Biochemist: The target is GSU2403 family nucleotidyltransferase fold protein from Alphaproteobacteria, possibly just one domain of it. The binder is a nanobody, and both chains are numbered sequentially.

Target: AARMVAPDPRWFALQKLWMAAKPERAPQKQPKDRKQGIALLDAVWVAMRHYPLDEAFYETLPAALKPHFELWEANKPQRG

Starting nanobody: QVQLVESGGGLVQAGGSLTLSCVASGRNFRLYVMGWFRQAPGKEREFVAAITGLSRTTNYADSVKGRFTISRDDAKNTVYLQMNSLKPEETAVYYCAARRLSSGSDLRTYVDYWGQGTQVTVSS

Here is the predicted structure of the unmutated complex.
């Protein structure tokens, strides 16, 4: 079977959180985008350790995304 | 605003061991790079060790590698410096230091918050 290259889930999740915070985003889509972004970051943190959520990753983020990473990090679940 | 409170300093004989602690006030401790500097009499404050919050990556001054160990306990908002095989020239005031990750991750280049310092005296 052909090998598929998945998009970076860390970036996808943070973009969802960023989209959810935009004032022009449709109000009915904002809660879904926020839930999706948080759920995906939680999943990366817990189960996808080859996508590190560390200082090196944080430093690559545009300034607009950094507050979203920080908010998630403060409330992230435990991982085993 | 972060406040840093050091403890554990004191008098120790050369070759001995001492553990310093620093308790940080405030939220989001994991988003701070934490570390230790020291200042001996008549000398400038110098870097000793640092540990990042997210990956727990450590960095040491060459003079202390193999003898000092930095660690952190995020549940207690505390960073530790275990100092072994102490030498008289390591007599100094030791300062806890913190840098917000949002301002950078390299404690050697900039420090956002300093503690008051704790005296370590290593006798011959």
């Amino acid at each position: 079977a052909a090998r598929m290259v998945a998009p970076d889930p860390r970036w996808f999740a943070l973009q969802k959180l960023w989209m959810a915070a935009k004032p022009e985003r449709a109000p009915q889509k904002q809660p879904k985008d926020r839930k999706q972004g948080i759920a995906l970051l939680d999943a990366v943190w817990v189960a996808m350790r080859h996508y590190p959520l560390d200082e090196a990753f944080y430093e690559t983020l545009p300034a607009a995304l950094k507050p979203h990473f920080e908010l998630w990090e403060a409330n992230k679940p435990q991982r085993g | 605003q972060v406040q840093l409170v050091e403890s554990g300093g004191g008098l120790v004989q050369a070759g001995g061991s001492l553990t310093l602690s620093c308790v940080a006030s405030g939220r989001n401790f994991r988003l701070y790079v934490m570390g230790w500097f020291r200042q001996a009499p008549g000398k400038e404050r110098e870097f000793v060790a640092a540990i990042t919050g997210l990956s727990r990556t450590t960095n040491y001054a060459d003079s202390v590698k193999g003898r000092f160990t930095i660690s952190r306990d995020d549940a207690k908002n505390t960073v530790y410096l275990q100092m072994n095989s102490l030498k008289p020239e390591e007599t100094a005031v030791y300062y806890c230091a913190a840098r917000r990750l949002s301002s950078g991750s390299d404690l050697r280049t900039y420090v956002d918050y300093w503690g008051q310092g704790t005296q370590v005296t290593v006798s011959s």

What is the site like?

Structural biologist: It is largely helical and acidic, with the target's E55, E59, E70 and E73 alongside aromatic Y58 and F69. All three of the nanobody's CDR loops reach it. Every structure and outcome here comes from a prediction model, and real binding may differ.

Biochemist: What does L31G do in the binder's CDR1?

Structural biologist: L31 rests against the target's E70 and E73. With glycine, the modelled interface deteriorates sharply and no reliable pose emerges. Losing the side chain probably removes support against that helix.

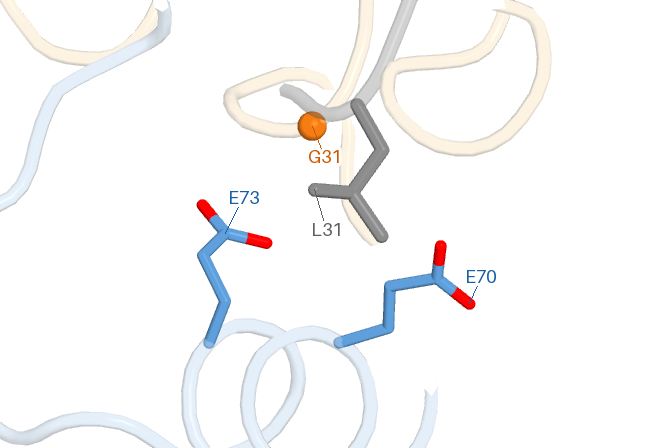
L31G near the target's E70 and E73, with the old side chain gray, the new residue orange and target residues blue. Here and below, any dashes link polar atoms that lie close in one sampled model; the description keeps to bonds found in a majority of the models.

Biochemist: And R56G with S103P?

Structural biologist: Neither R56 in CDR2 nor S103 in CDR3 touches the target consistently. The pair is predicted to be very harmful, leaving the placement uncertain. Contacts don't explain this, though glycine and proline can both alter loop shape.

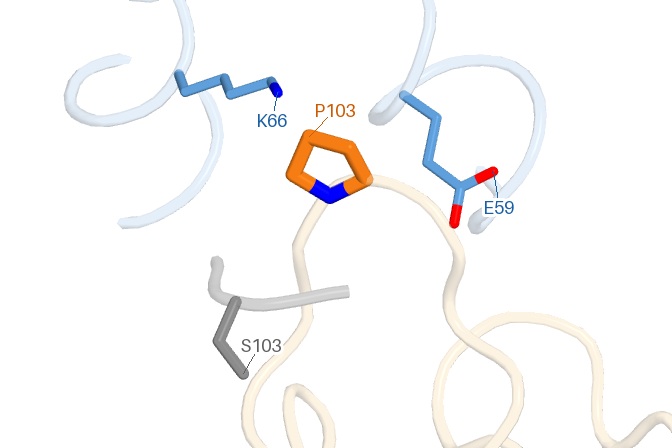
S103P laid onto the earlier pose, with the target's E59 and K66.

Biochemist: What about S55P with G104Y?

Structural biologist: The binder's S55 hydrogen-bonds to the target's E55 through both backbone and side chain, while G104 grazes E59. Predicted binding is much weaker, with no dependable pose. Proline lacks serine's amide hydrogen and hydroxyl, but the bulky tyrosine could also be responsible.

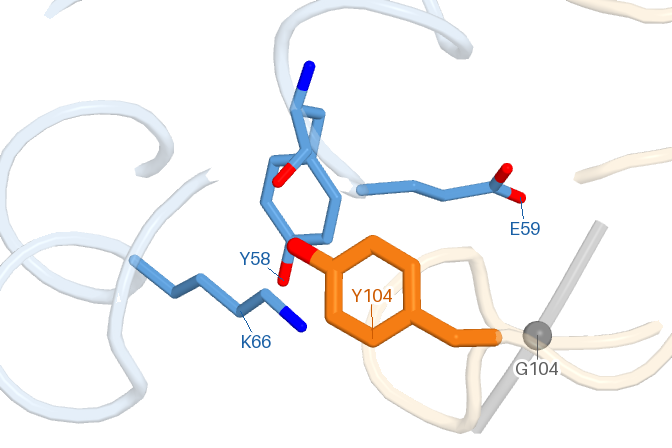
G104Y laid onto the earlier pose, with the target's Y58, E59 and K66.

Biochemist: How does L101F fare?

Structural biologist: L101, in CDR3, lies against the target's E55 and Y58. Phenylalanine is expected to reduce affinity greatly, and the variant finds no convincing position. A rigid ring may fit poorly there.

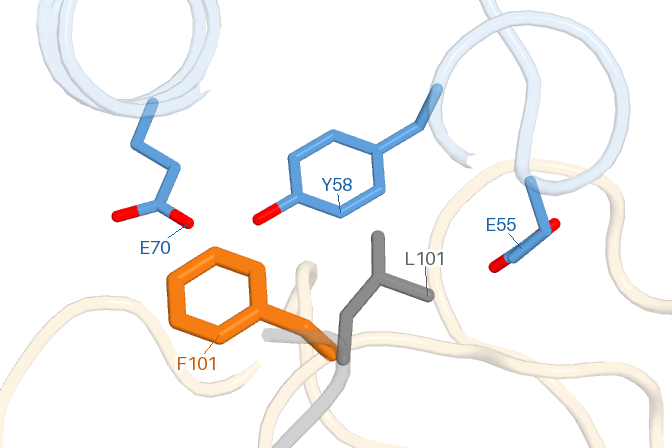
L101F laid onto the earlier pose, with the target's E55, Y58 and E70.

Biochemist: Suppose L101I is paired with S105Y.

Structural biologist: Besides those leucine contacts, this involves S105, which touches the target's E55 and hydrogen-bonds to E59. The modelled interface deteriorates and the pose becomes unreliable. Tyrosine may be too large for the serine's place, but this variant cannot separate the edits.

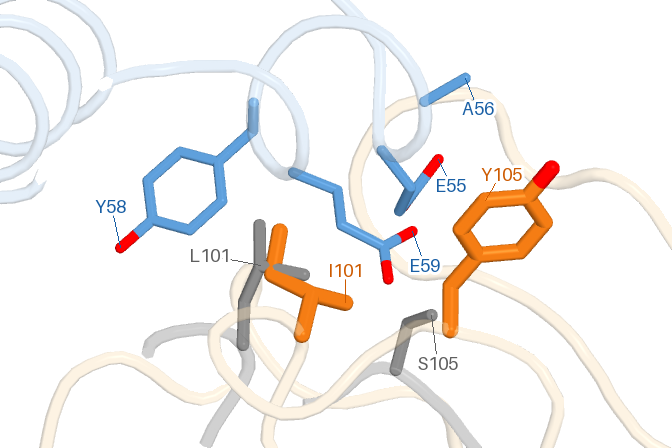
L101I and S105Y, with the target's E55, Y58 and E59.

Biochemist: What happens with L54I and S55T in CDR2?

Structural biologist: L54 nestles against the target's D54, E55, F69 and E73, and its backbone joins S55 in hydrogen-bonding to E55. These edits are predicted to be very harmful, with no trustworthy pose. Both add branching next to the backbone, which might distort the turn around the glutamate.

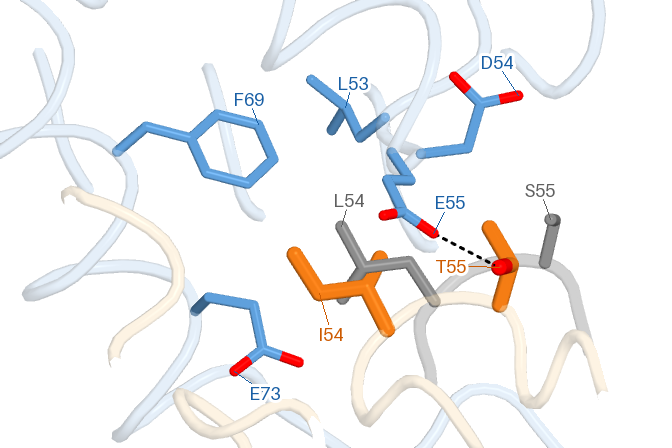
L54I and S55T, with the target's D54, E55, F69 and E73.

Biochemist: And S105Q?

Structural biologist: That replaces the serine beside the target's E55 and E59. Predicted binding is far weaker, and the model cannot place the nanobody with confidence. Glutamine can still hydrogen-bond, so its length is the likelier problem.

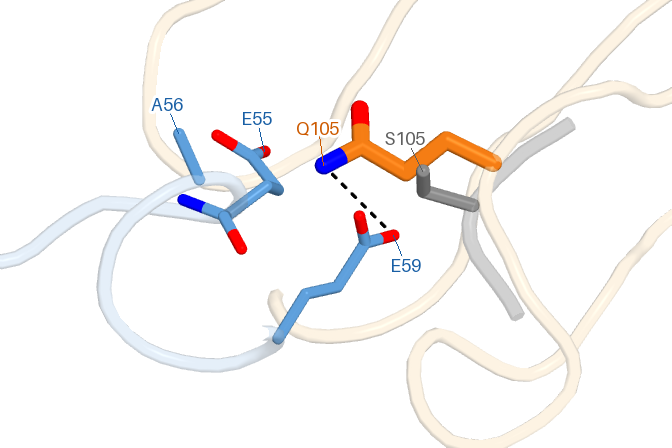
S105Q, with the target's E55, A56 and E59.

Biochemist: What of N28T with S103P?

Structural biologist: N28, in CDR1, only brushes the target's A74, and S103 has no steady partner. The modelled interface deteriorates badly, without a settled pose. Both variants containing S103P fare poorly, which casts suspicion on the proline without isolating it.

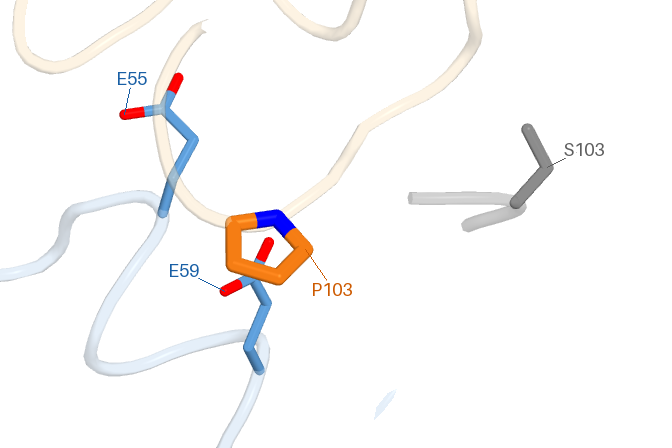
S103P laid onto the earlier pose, with the target's E55 and E59.

Biochemist: How about L54Y with S55Y?

Structural biologist: These again replace the leucine against the target's F69 and the serine bonded to E55. A large reduction in affinity is expected, and no credible pose remains. Adjacent tyrosines may overcrowd the turn.

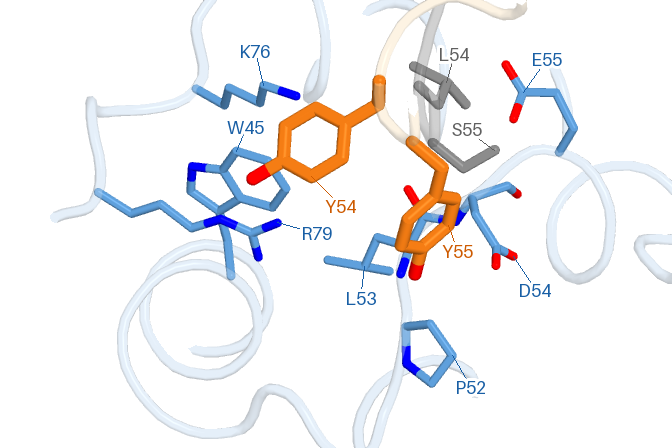
L54Y and S55Y laid onto the earlier pose, with target residues including W45, D54, E55 and R79.

Biochemist: What does R30L do in CDR1?

Structural biologist: R30 forms a salt bridge with the target's E73 and hydrogen-bonds to its backbone. It also lies against E73 and the like-charged K76. Leucine is predicted to be harmful, and the placement is doubtful. It may be a poor match for such charged surroundings.

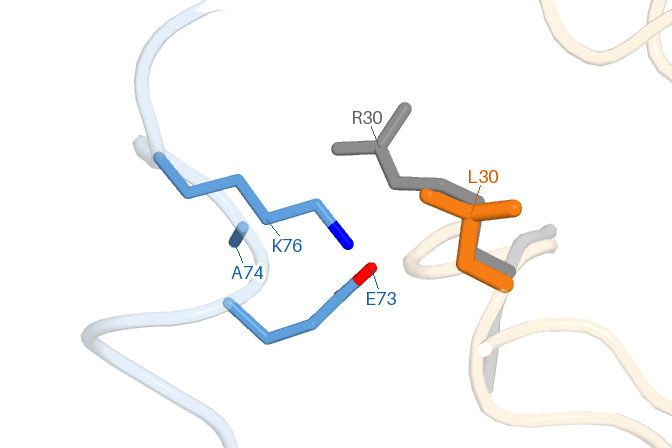
R30L, with the target's E73, A74 and K76.

Biochemist: And S55T together with S102N?

Structural biologist: S55 holds the target's E55, while S102 in CDR3 just skims Y58 and E70. Predicted binding is much weaker, again without a firm pose. Threonine keeps a hydroxyl, so its added methyl may be at fault, though the asparagine could be too.

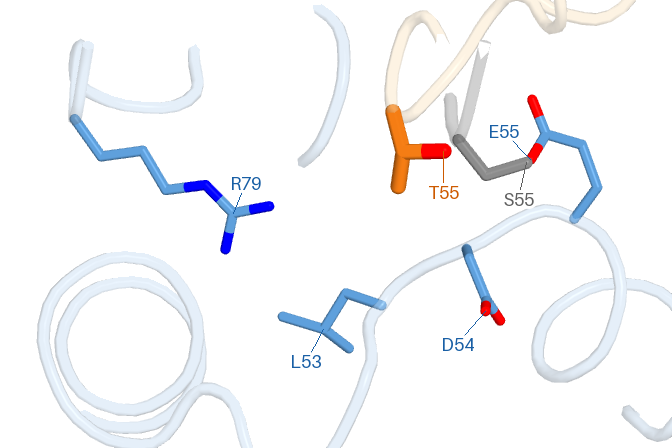
S55T, with the target's L53, D54, E55 and R79.

Biochemist: What about R30G?

Structural biologist: This removes the arginine that pairs with the target's E73 and sits near K76. The modelled interface improves, and this variant becomes the working design. G30 hydrogen-bonds to E73 through its backbone. The binder's N28 gains hydrogen bonds to E73 and the backbone of E70, and L31 reaches F69, although L54 loses contact with E73 and S105 with E55. Relief of repulsion from K76 cannot be the whole reason, since leucine removes that charge too. Glycine probably lets CDR1 settle closer to the helix.

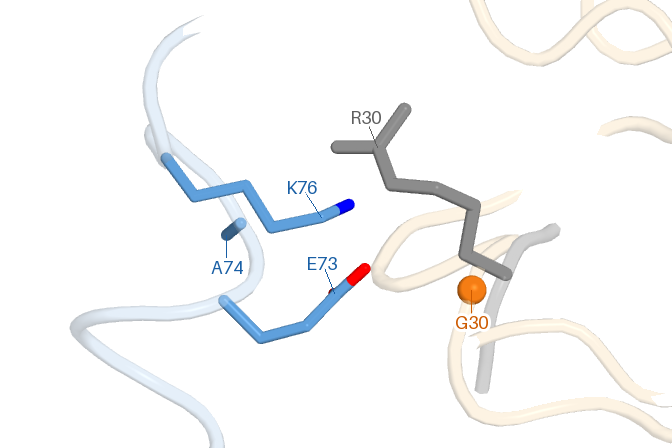
R30G, with the target's E73, A74 and K76.

Biochemist: With G30 in place, what does N28G do?

Structural biologist: N28 now hydrogen-bonds to the target's E73 and the backbone of E70. Replacing it is expected to reduce affinity. Glycine makes only glancing contact with E73, suggesting that the asparagine's amide helps anchor the loop.

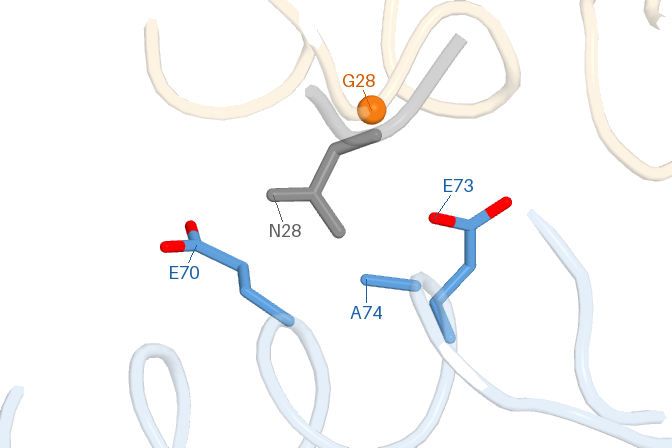
N28G, with the target's E70, E73 and A74.

Biochemist: And N28T with T52S?

Structural biologist: N28 makes those same bonds, and T52 in CDR2 leans on the target's E55. The modelled interface deteriorates severely, with no clear pose. Threonine may not reach the asparagine's partners, and serine offers less packing surface, but their shares are unknown.

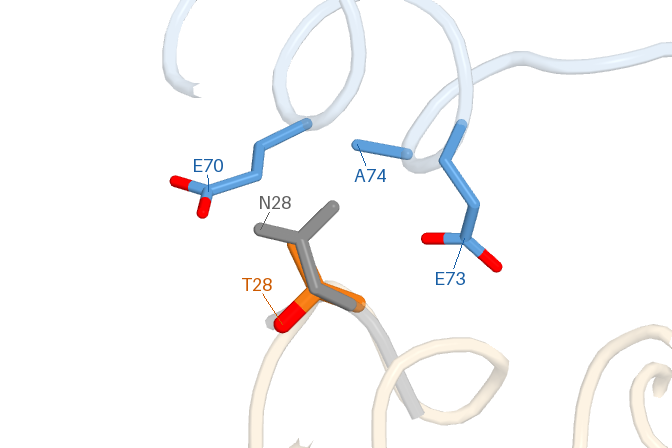
N28T, with the target's E70, E73 and A74.

Biochemist: What does L101I do by itself?

Structural biologist: The leucine still sits against the target's E55 and Y58. The edit is predicted to be harmless but no real help, so the working design keeps L101. Isoleucine makes the same contacts, probably because it is aliphatic and equal in size. That points toward S105Y in the earlier pairing, although that variant still had R30.

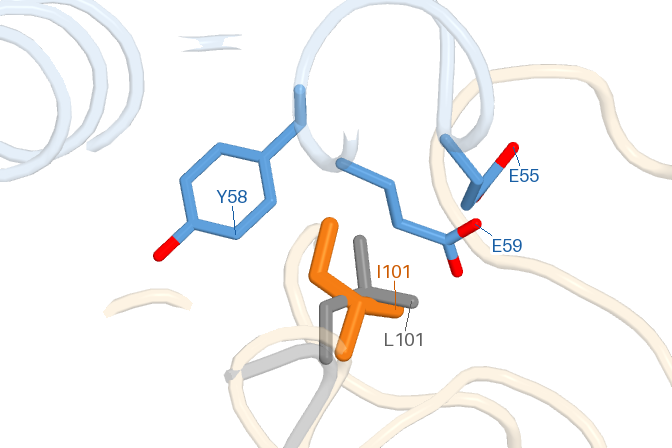
L101I, with the target's E55, Y58 and E59.

Biochemist: And L101H?

Structural biologist: It replaces the same leucine against E55 and Y58, and predicted binding is far weaker. Histidine keeps contact with the target's E55 but loses Y58, while the binder's L31 comes away from F69 and T52 from E55. As with phenylalanine, a flat ring seems ill-suited, and here the disturbance spreads to the other loops.

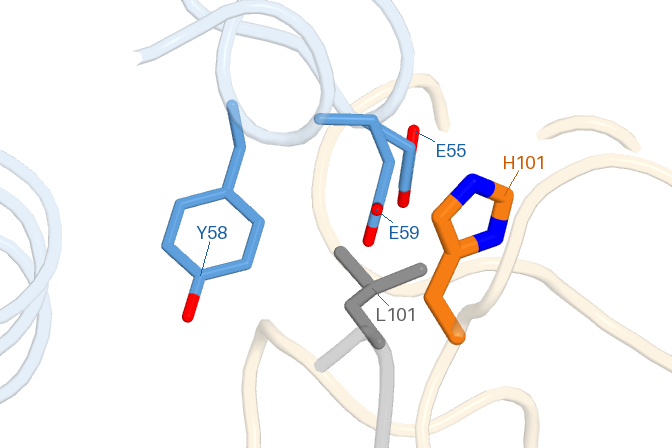
L101H, with the target's E55, Y58 and E59.

Biochemist: What about T52K with L101I?

Structural biologist: T52 touches the target's E55, and L101 touches E55 and Y58. The pair is expected to enhance affinity, and both edits enter the working design. The new residues keep those contacts, and S105 regains its contact with E55. Since L101I alone changes little, the lysine probably supplies the gain, by itself or with the isoleucine. Positive charge should suit this acidic patch, though no salt bridge from K52 appears.

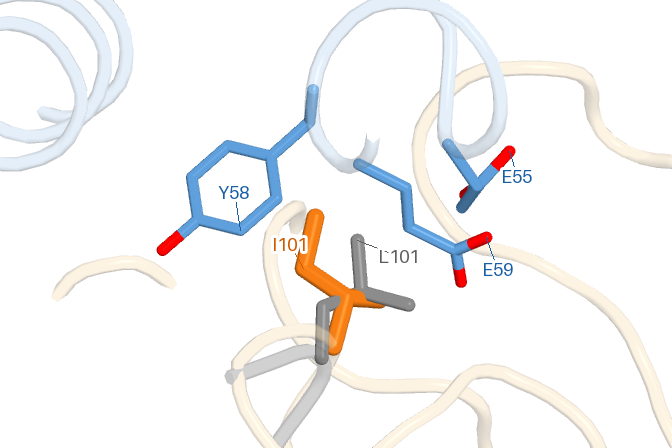
L101I, with the target's E55, Y58 and E59.

Biochemist: Which design comes out best overall?

Structural biologist: The one carrying R30G, T52K and L101I. Its predicted binding is much stronger than the starting nanobody's, though the modelled interface is only moderately confident.

Final nanobody: QVQLVESGGGLVQAGGSLTLSCVASGRNFGLYVMGWFRQAPGKEREFVAAIKGLSRTTNYADSVKGRFTISRDDAKNTVYLQMNSLKPEETAVYYCAARRISSGSDLRTYVDYWGQGTQVTVSS

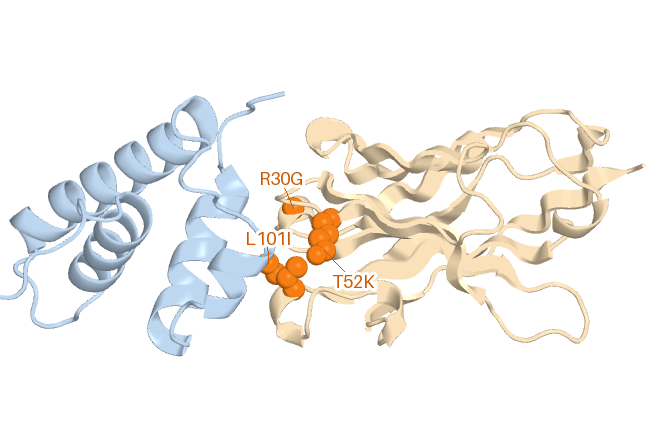
The whole final complex, with the target pale blue, the binder pale orange and side chains that differ from the start as orange spheres.

Biochemist: So what does this target want from a binder?

Structural biologist: The predictions favor a close fit around the target's E55. The binder's G53, L54 and S55 hydrogen-bond to it through their backbones, S55 adds its hydroxyl, and K52, I101 and S105 lie against it. L54 also fits against the target's W45, L53, D54 and F69, with a backbone bond to R79.

Along the target's helix from F69 to A74, they favor glycine at binder position 30, asparagine at 28 for hydrogen bonding and leucine at 31 for packing, while the binder's R100 forms a salt bridge with E70. Position 101 suits leucine or isoleucine, which joins S102 against the target's Y58. Lysine appears to suit 52, and a small serine suits 105.

They argue against rings at 101, larger residues at 105, leucine at 30 and glycine at 28 or 31. Changes at 54 and 55 and proline at 103 also look risky, although the evidence comes only from paired edits.